# Side-chain changes in a nanobody directed at a Triparma glutaredoxin domain-containing protein

A surface that mixes charged and nonpolar groups poses a double problem: a binder must cover exposed hydrocarbon without stranding charges away from water or a polar partner. The site on this glutaredoxin domain-containing protein from Triparma is such a surface, with lysine, arginine and glutamate lying among methionine and alanine on a largely helical face.

Target sequence: MQEKGCEVQQLLQIPVSSQMGGTTNQMGGTTSSTIENPTSFVSEKLESEKAVLFSKSYCPSCRATKKLLDGLGMDYDLYELDSFGEPRNGPVQQALQKHSGIVSTPQLFFKGSFIGDNSQLQRMGGEKIKAALR

Starting nanobody sequence: QVQLQESGGGLVQAGGSLRLSCKASGITISRYYMTWYRQAPGKERELVALIMNDGSTSTVDSVKGRFTISRDNVQNTVYLEMNNLKPEDTAVYYCNAFLVITGDEYWGQGTQVTVSS

Folding the sequences together gives this model.
Amino acid sequence: MQEKGCEVQQLLQIPVSSQMGGTTNQMGGTTSSTIENPTSFVSEKLESEKAVLFSKSYCPSCRATKKLLDGLGMDYDLYELDSFGEPRNGPVQQALQKHSGIVSTPQLFFKGSFIGDNSQLQRMGGEKIKAALR
Amino acid sequence: QVQLQESGGGLVQAGGSLRLSCKASGITISRYYMTWYRQAPGKERELVALIMNDGSTSTVDSVKGRFTISRDNVQNTVYLEMNNLKPEDTAVYYCNAFLVITGDEYWGQGTQVTVSS
Repeated sequence: MQEKGCEVQQLLQIPVSSQMGGTTNQMGGTTSSTIENPTSFVSEKLESEKAVLFSKSYCPSCRATKKLLDGLGMDYDLYELDSFGEPRNGPVQQALQKHSGIVSTPQLFFKGSFIGDNSQLQRMGGEKIKAALR
Repeated sequence: QVQLQESGGGLVQAGGSLRLSCKASGITISRYYMTWYRQAPGKERELVALIMNDGSTSTVDSVKGRFTISRDNVQNTVYLEMNNLKPEDTAVYYCNAFLVITGDEYWGQGTQVTVSS
């Protein structure tokens, strides 16, 4: 059984960008995030010169990743998506998926590159993590 | 049967240069984090340089500007170019292959580098 990141239990992938087909929006919404443009939000954060961790504060895998990175003394920016009102598999997570290929948290990025989720970082170990973030 | 075969080590005077090679078989190196480690007598093995699967590279501060990691995906070979060698670079150098998505890891047997003063 492979480790699941938080909120991967069910992927409800509803295309938001599709056509301008004139159809009244009847898909009740994941509309209440405080983040106005999830795609731009993610793109801007990925331009950082620091490592960036996207996380949900209640997520056990996210807490494990924070413990690992903090124990290694890594300097990173932390974005707790639940504090921005992100729902399960919400629009910020879908925007992240375009960069990493996964929707779950945690996700660690450095200089625009996806470094890993919790399972991948735990397998890498401290020396490789430090090297990857140098 | 994964094999990593290092070559290119030897004796060199301080200030000299060496190029280490790590020829891989049984894996495709472009899918792996490829790493050079070294171990001096009486010391712990330490990471020296890393090339990630996306081609980005990293070197530790003690060798930055002197050592360069690279790879040739056609020949399935990773290199460590070592310039301006110092006696403290004397060590056995090991090639390492690590697949992040599974944790599979392979080591070469090492090649000796000796830098005389």

Residues are numbered sequentially along each chain, without an antibody numbering scheme. All structures and outcomes here are computed predictions, untested by experiment. Each candidate is made from, and compared with, the best design so far, called the baseline.

## N96->E

In the binder's CDR3, N96 forms a hydrogen bond with target K128. Replacing it with glutamate is predicted to reduce binding greatly relative to the baseline.

The candidate cannot be placed reliably on the target, so its contacts offer no explanation. A carboxylate seems a natural partner for lysine, but the longer side chain may not fit, or its charge may be costly to bury. N96 stays.

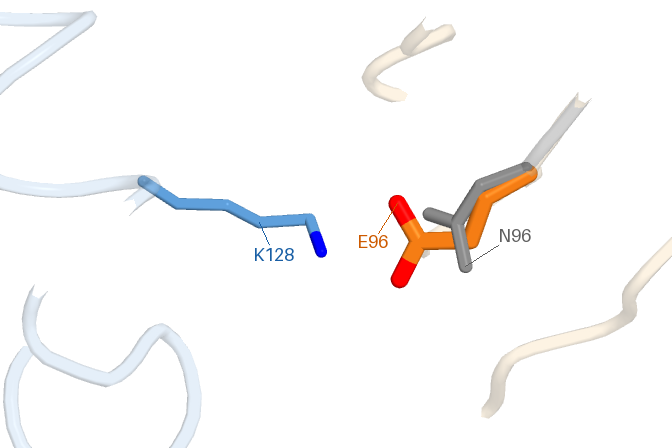
N96->E laid onto the baseline pose near target K128, with the old side chain gray, the new one orange and target residues blue. Throughout, dashed lines are the polar contacts of just the one model drawn; a bond that most other predictions lack is treated as absent in the text.

## M52->V

Binder M52, in CDR2, rests against target A132. With valine here, the modelled complex appears less stable than the baseline.

V52 makes no lasting contact, and the binder's framework residue L47 loses its backbone hydrogen bond to target E127. The short, branched valine probably cannot span the gap that methionine crosses, and the change is dropped.

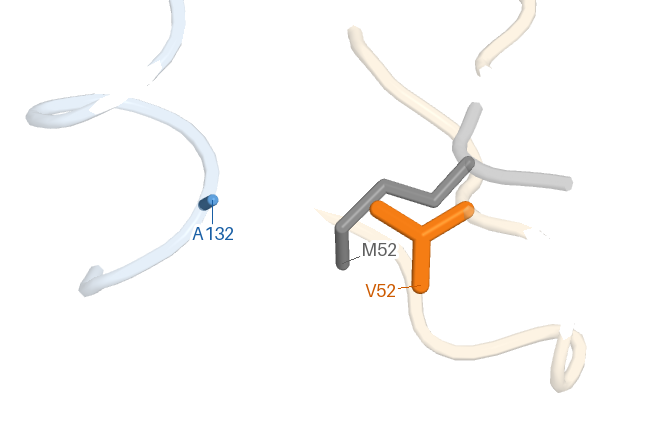
M52->V beside target A132.

## L50->K + T102->G

Binder L50, in CDR2, covers target A131 and A132, while T102, in CDR3, only grazes target R123. With lysine and glycine in their places, predicted affinity is sharply reduced.

No dependable pose emerges. A charge forced against nonpolar alanines is a plausible cause, but its effect cannot be separated from that of a more flexible CDR3. Neither change is kept.

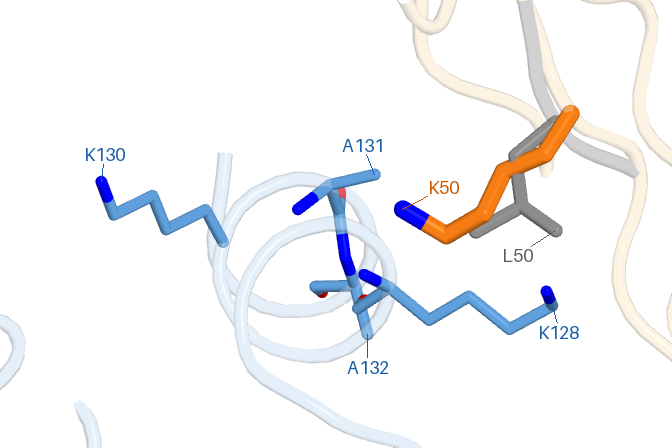
L50->K laid onto the baseline pose, with target K128, K130, A131 and A132.

## S56->R

S56, in the binder's CDR2, has no persistent contact with the target. The arginine variant gains predicted affinity.

R56 brushes target F110, S113, I115 and A132. These contacts are light, but they suggest that a long side chain extends the interface toward strand residues beyond the reach of serine. The baseline now carries R56.

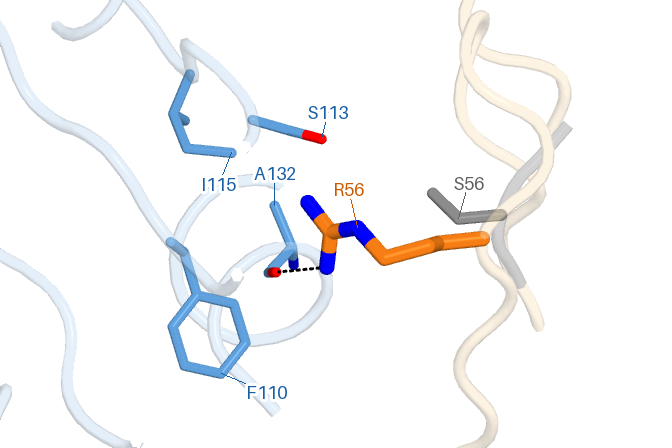
S56->R with target F110, S113, I115 and A132.

## D54->N + T102->N

Binder D54, in CDR2, hydrogen bonds to target S113, and T102 lies at the fringe of target R123. The net prediction for making both asparagine is improved binding.

N54 keeps the bond to S113, and N102 remains marginal. Elsewhere, binder R56 settles against target F110, while binder S58 loses its packing against target A131. Better seating of R56 may contribute, but neither change can be credited alone. Both enter the baseline.

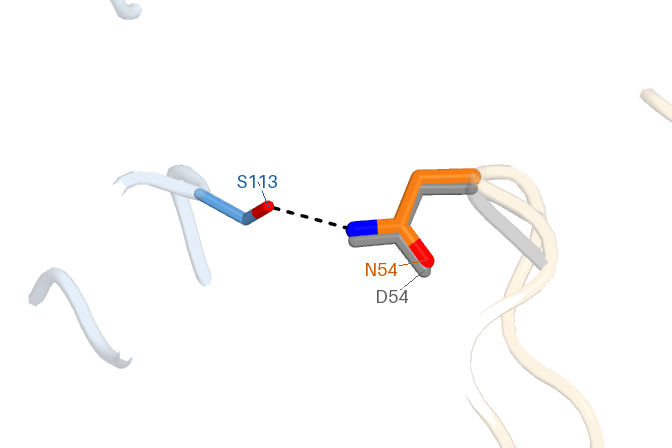
D54->N beside target S113.

## Y33->W

In CDR1, binder Y33 lies against target M124. Next to the baseline, the tryptophan variant is predicted to bind better.

W33 retains M124 and also reaches target I115, K128 and A132, while binder S58 regains its packing against target A131. The larger indole probably fills the space between strand and helix more completely, covering nonpolar side chains and the hydrocarbon stem of the lysine. W33 joins N54, R56 and N102 in the baseline.

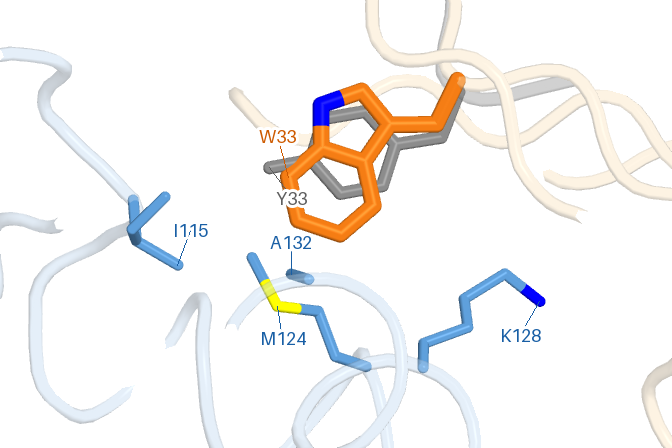
Y33->W with target I115, M124, K128 and A132.

## S58->R + T59->V

Binder S58 sits against target A131 and hydrogen bonds to its backbone, and its CDR2 neighbor T59 skims target R134. Changing them to arginine and valine greatly reduces computed binding.

R58 contacts A131 and R134 and bonds to the R134 backbone, but its positive charge approaches target K111. V59 makes no sustained contact. Binder R56 gains a hydrogen bond to target S113 while losing F110 and the A132 backbone, and binder M52 also leaves A132. Repulsion and a rearranged CDR2 may outweigh the new contacts, although the changes are not tested separately. Both are discarded.

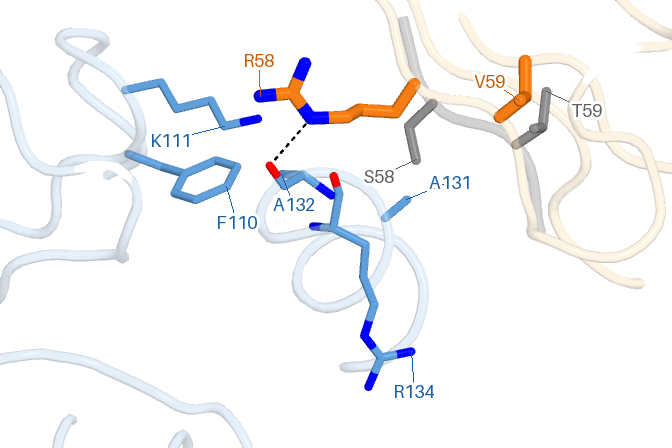
S58->R + T59->V with target F110, K111, A131, A132 and R134.

## N96->H

This candidate puts histidine in place of binder N96, the hydrogen-bond partner of target K128. The predicted complex appears less stable than the baseline.

H96 scarcely meets K128. Binder E105 loses its salt bridge to that lysine and W33 loses target I115, although binder V100 gains a backbone hydrogen bond to target R123. The ring probably disturbs a polar arrangement that accommodates the smaller amide, so N96 is retained.

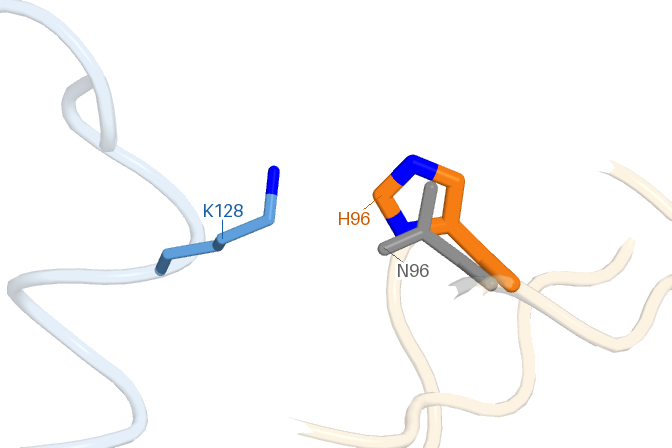
N96->H beside target K128.

## N96->K

Here the same binder asparagine, bonded to target K128, becomes lysine. Predicted affinity after this change is greatly reduced.

K96 sets a positive charge close to K128, which loses its hydrogen bond with the binder's framework residue Y37. Binder M52 and S58 also lose their packing against target A132 and A131, respectively. Repulsion is a likely contributor, but since glutamate and histidine also fare poorly, size and hydrogen-bond geometry seem to matter as well. The baseline stands.

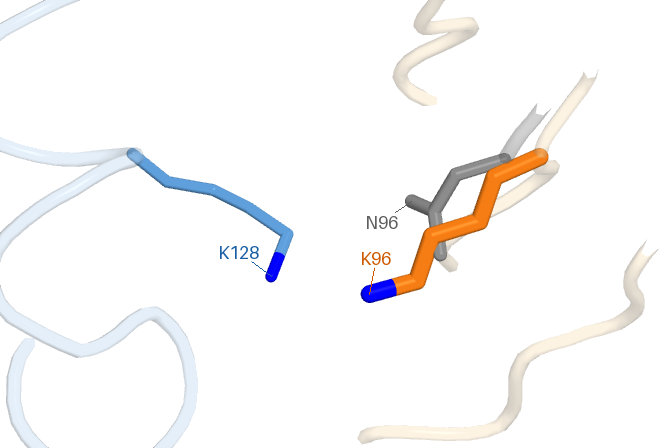
N96->K beside target K128.

## L50->P

Binder L50, which spans target A131 and A132, becomes proline. This variant loses a great deal of predicted affinity.

P50 reaches only A131. On the binder side, W33 also parts from target I115, S58 loses its packing against A131, and N96 no longer bonds to K128. Proline offers less nonpolar reach, restricts the backbone and lacks an amide hydrogen, which may explain why the disturbance spreads. L50 remains.

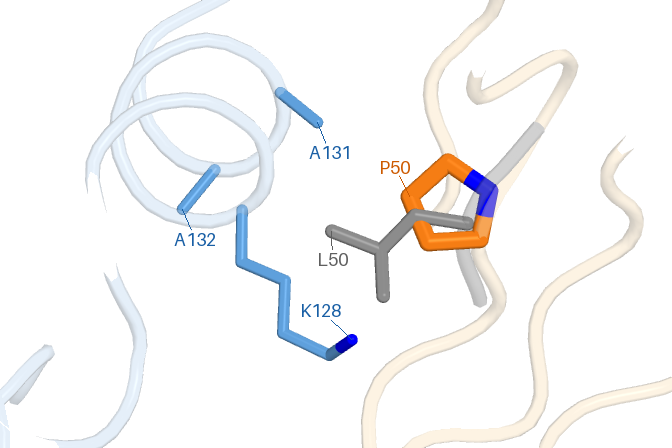
L50->P with target K128, A131 and A132.

## G103->R

G103, in the binder's CDR3, makes only glancing contact with target R123. The overall prediction for arginine here is poorer binding.

R103 hydrogen bonds to target S119 and lies against Q120 and R123, but it also nears the positive charge of target K4. Repulsion, or the loss of glycine's backbone freedom, may cost more than the added contacts return. The change is not adopted.

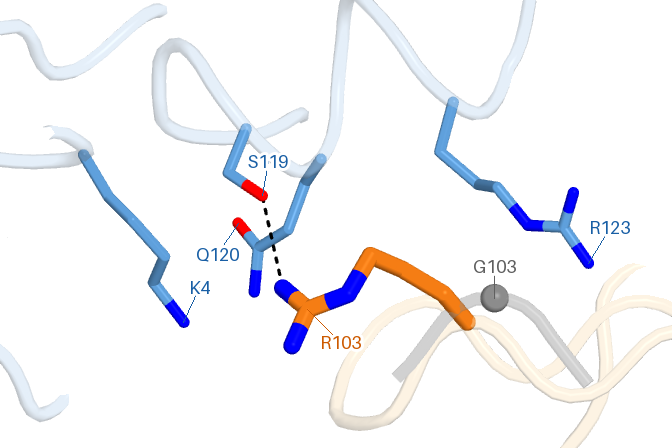
G103->R with target K4, S119, Q120 and R123.

## R56->T + N102->S

Binder R56 leans on target F110 and bonds to the A132 backbone, though it sits near the like charge of K111. Binder N102 just reaches target R123. Compared with the baseline, the candidate with threonine and serine at these positions is expected to bind worse.

T56 has no stable contact, and S102 stays peripheral. Binder M52 and S58 lose their packing against the target alanines, while V100 gains a backbone bond to target R123. Lost reach at position 56 is the likelier cause, although the pairing leaves this open. The baseline is unchanged.

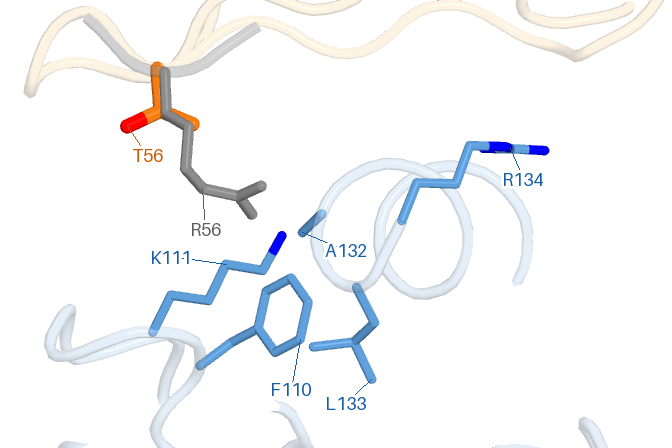
R56->T with target F110, K111, A132, L133 and R134.

## N54->E + I101->D

Binder N54 hydrogen bonds to target S113, and I101, in CDR3, makes a backbone hydrogen bond to target R123. Introducing glutamate and aspartate does essentially nothing to predicted binding.

Both bonds persist, and binder R56 gains packing against target K111. A backbone bond need not depend on the side chain, which may explain the tolerance at position 101. The added negative charge brings no evident net benefit despite the basic residues nearby, and the pair is not carried forward.

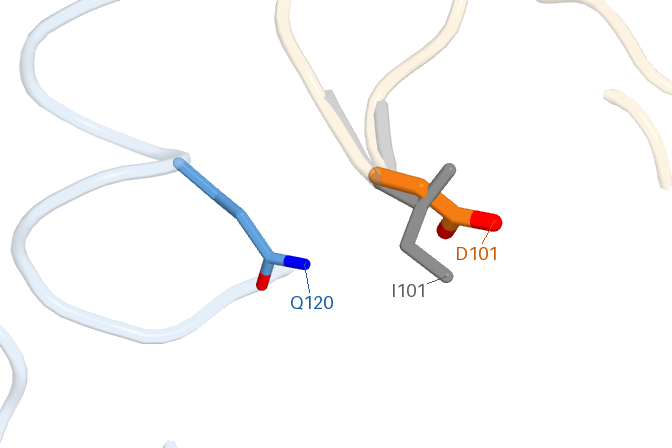
I101->D beside target Q120.

## L50->P + F98->Y

Proline again replaces binder L50 over target A131 and A132, now with tyrosine replacing F98, the CDR3 residue lying across target R123, M124 and K128. Carrying both, the modelled complex appears less stable than the baseline.

P50 keeps only A131, and Y98 keeps M124 and K128 but not R123. Among other shifts, binder W33 loses target K128, and S58 moves its packing from target A131 to R134. The loss is milder than with L50->P alone, so tyrosine may partly compensate in this setting, but its effect alongside L50 is unknown. Neither change is retained.

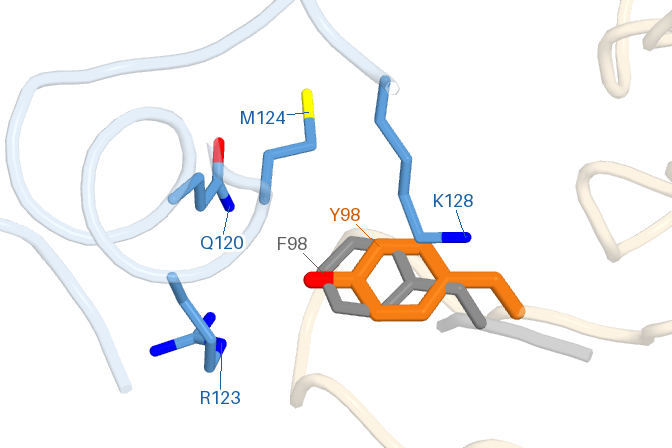
F98->Y with target Q120, R123, M124 and K128.

## W33->Y + R56->T

Binder W33, which contacts target I115, M124, K128 and A132, reverts to tyrosine, while R56, which engages target F110 and the A132 backbone, becomes threonine. Computed affinity is greatly reduced.

Y33 touches only M124, and T56 finds no regular partner. A backbone bond gained between binder V100 and target R123 evidently does not compensate. The binder probably suffers from losing coverage of F110 and I115 together, consistent with the earlier gains from larger residues at these positions. W33 and R56 stay.

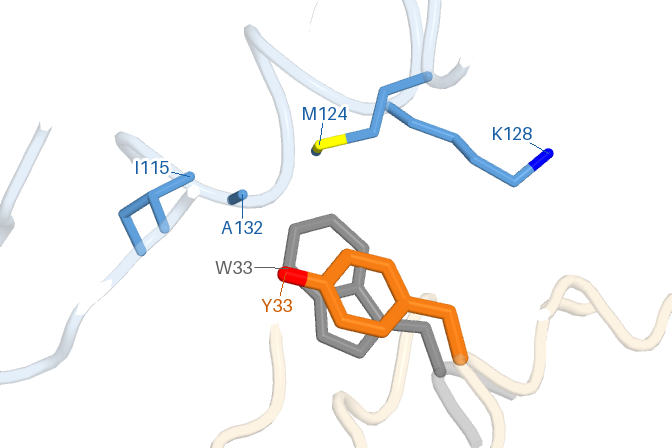
W33->Y with target I115, M124, K128 and A132.

## F98->L

Leucine replaces binder F98, whose ring meets target R123, M124 and K128. The variant loses predicted affinity.

L98 holds on to K128 alone. Nonpolar character is apparently insufficient here without the breadth of an aromatic ring, and F98 is kept.

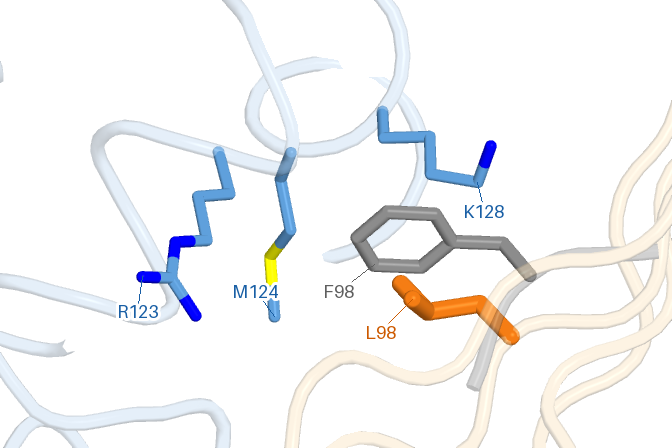
F98->L with target R123, M124 and K128.

## Y33->W + D54->N + S56->R + T102->N

The best design overall carries these four changes. It is predicted to bind far better than the starting nanobody, and its interface is modelled with confidence.

Final sequence: QVQLQESGGGLVQAGGSLRLSCKASGITISRYWMTWYRQAPGKERELVALIMNNGRTSTVDSVKGRFTISRDNVQNTVYLEMNNLKPEDTAVYYCNAFLVINGDEYWGQGTQVTVSS

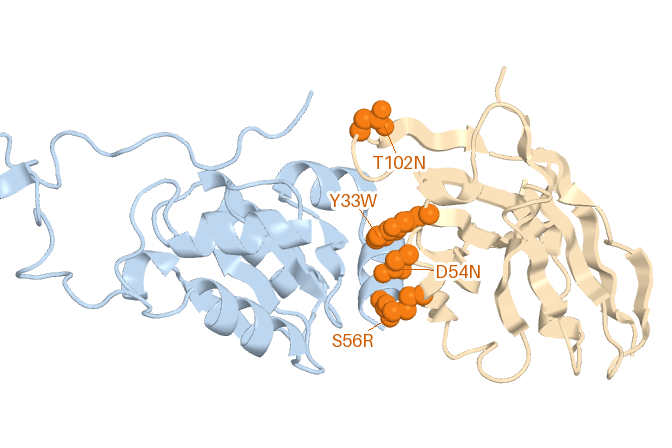
The final complex, with the target pale blue, the binder pale orange and the side chains from Y33->W + D54->N + S56->R + T102->N as orange spheres.

The predictions favor a binder that surrounds target K128 with well-fitted polar partners: hydrogen bonds from Y37 and a compact N96, and a salt bridge from E105. Beside these they favor broad aromatic side chains, with binder W33 bridging target I115 and the helix, and F98 lying across R123, M124 and K128. Target A131 and A132 suit nonpolar cover from binder L47, L50 and M52, with the small S58 bonding to the A131 backbone.

At the rim, the predictions favor the long reach of binder R56 toward target F110, and every residue tried at binder position 54 keeps a hydrogen bond to target S113. Binder V100 covers target Q120 and M124, while the side chains at 101 and 102 appear less critical, though they change only in pairs. The predictions disfavor smaller side chains at binder positions 33, 52, 56 and 98, proline at 50, and larger or charged residues at 96. They also argue for caution with added positive charge near target K128, K4 or K111, although R56 shows that a well-placed arginine can be worth that proximity.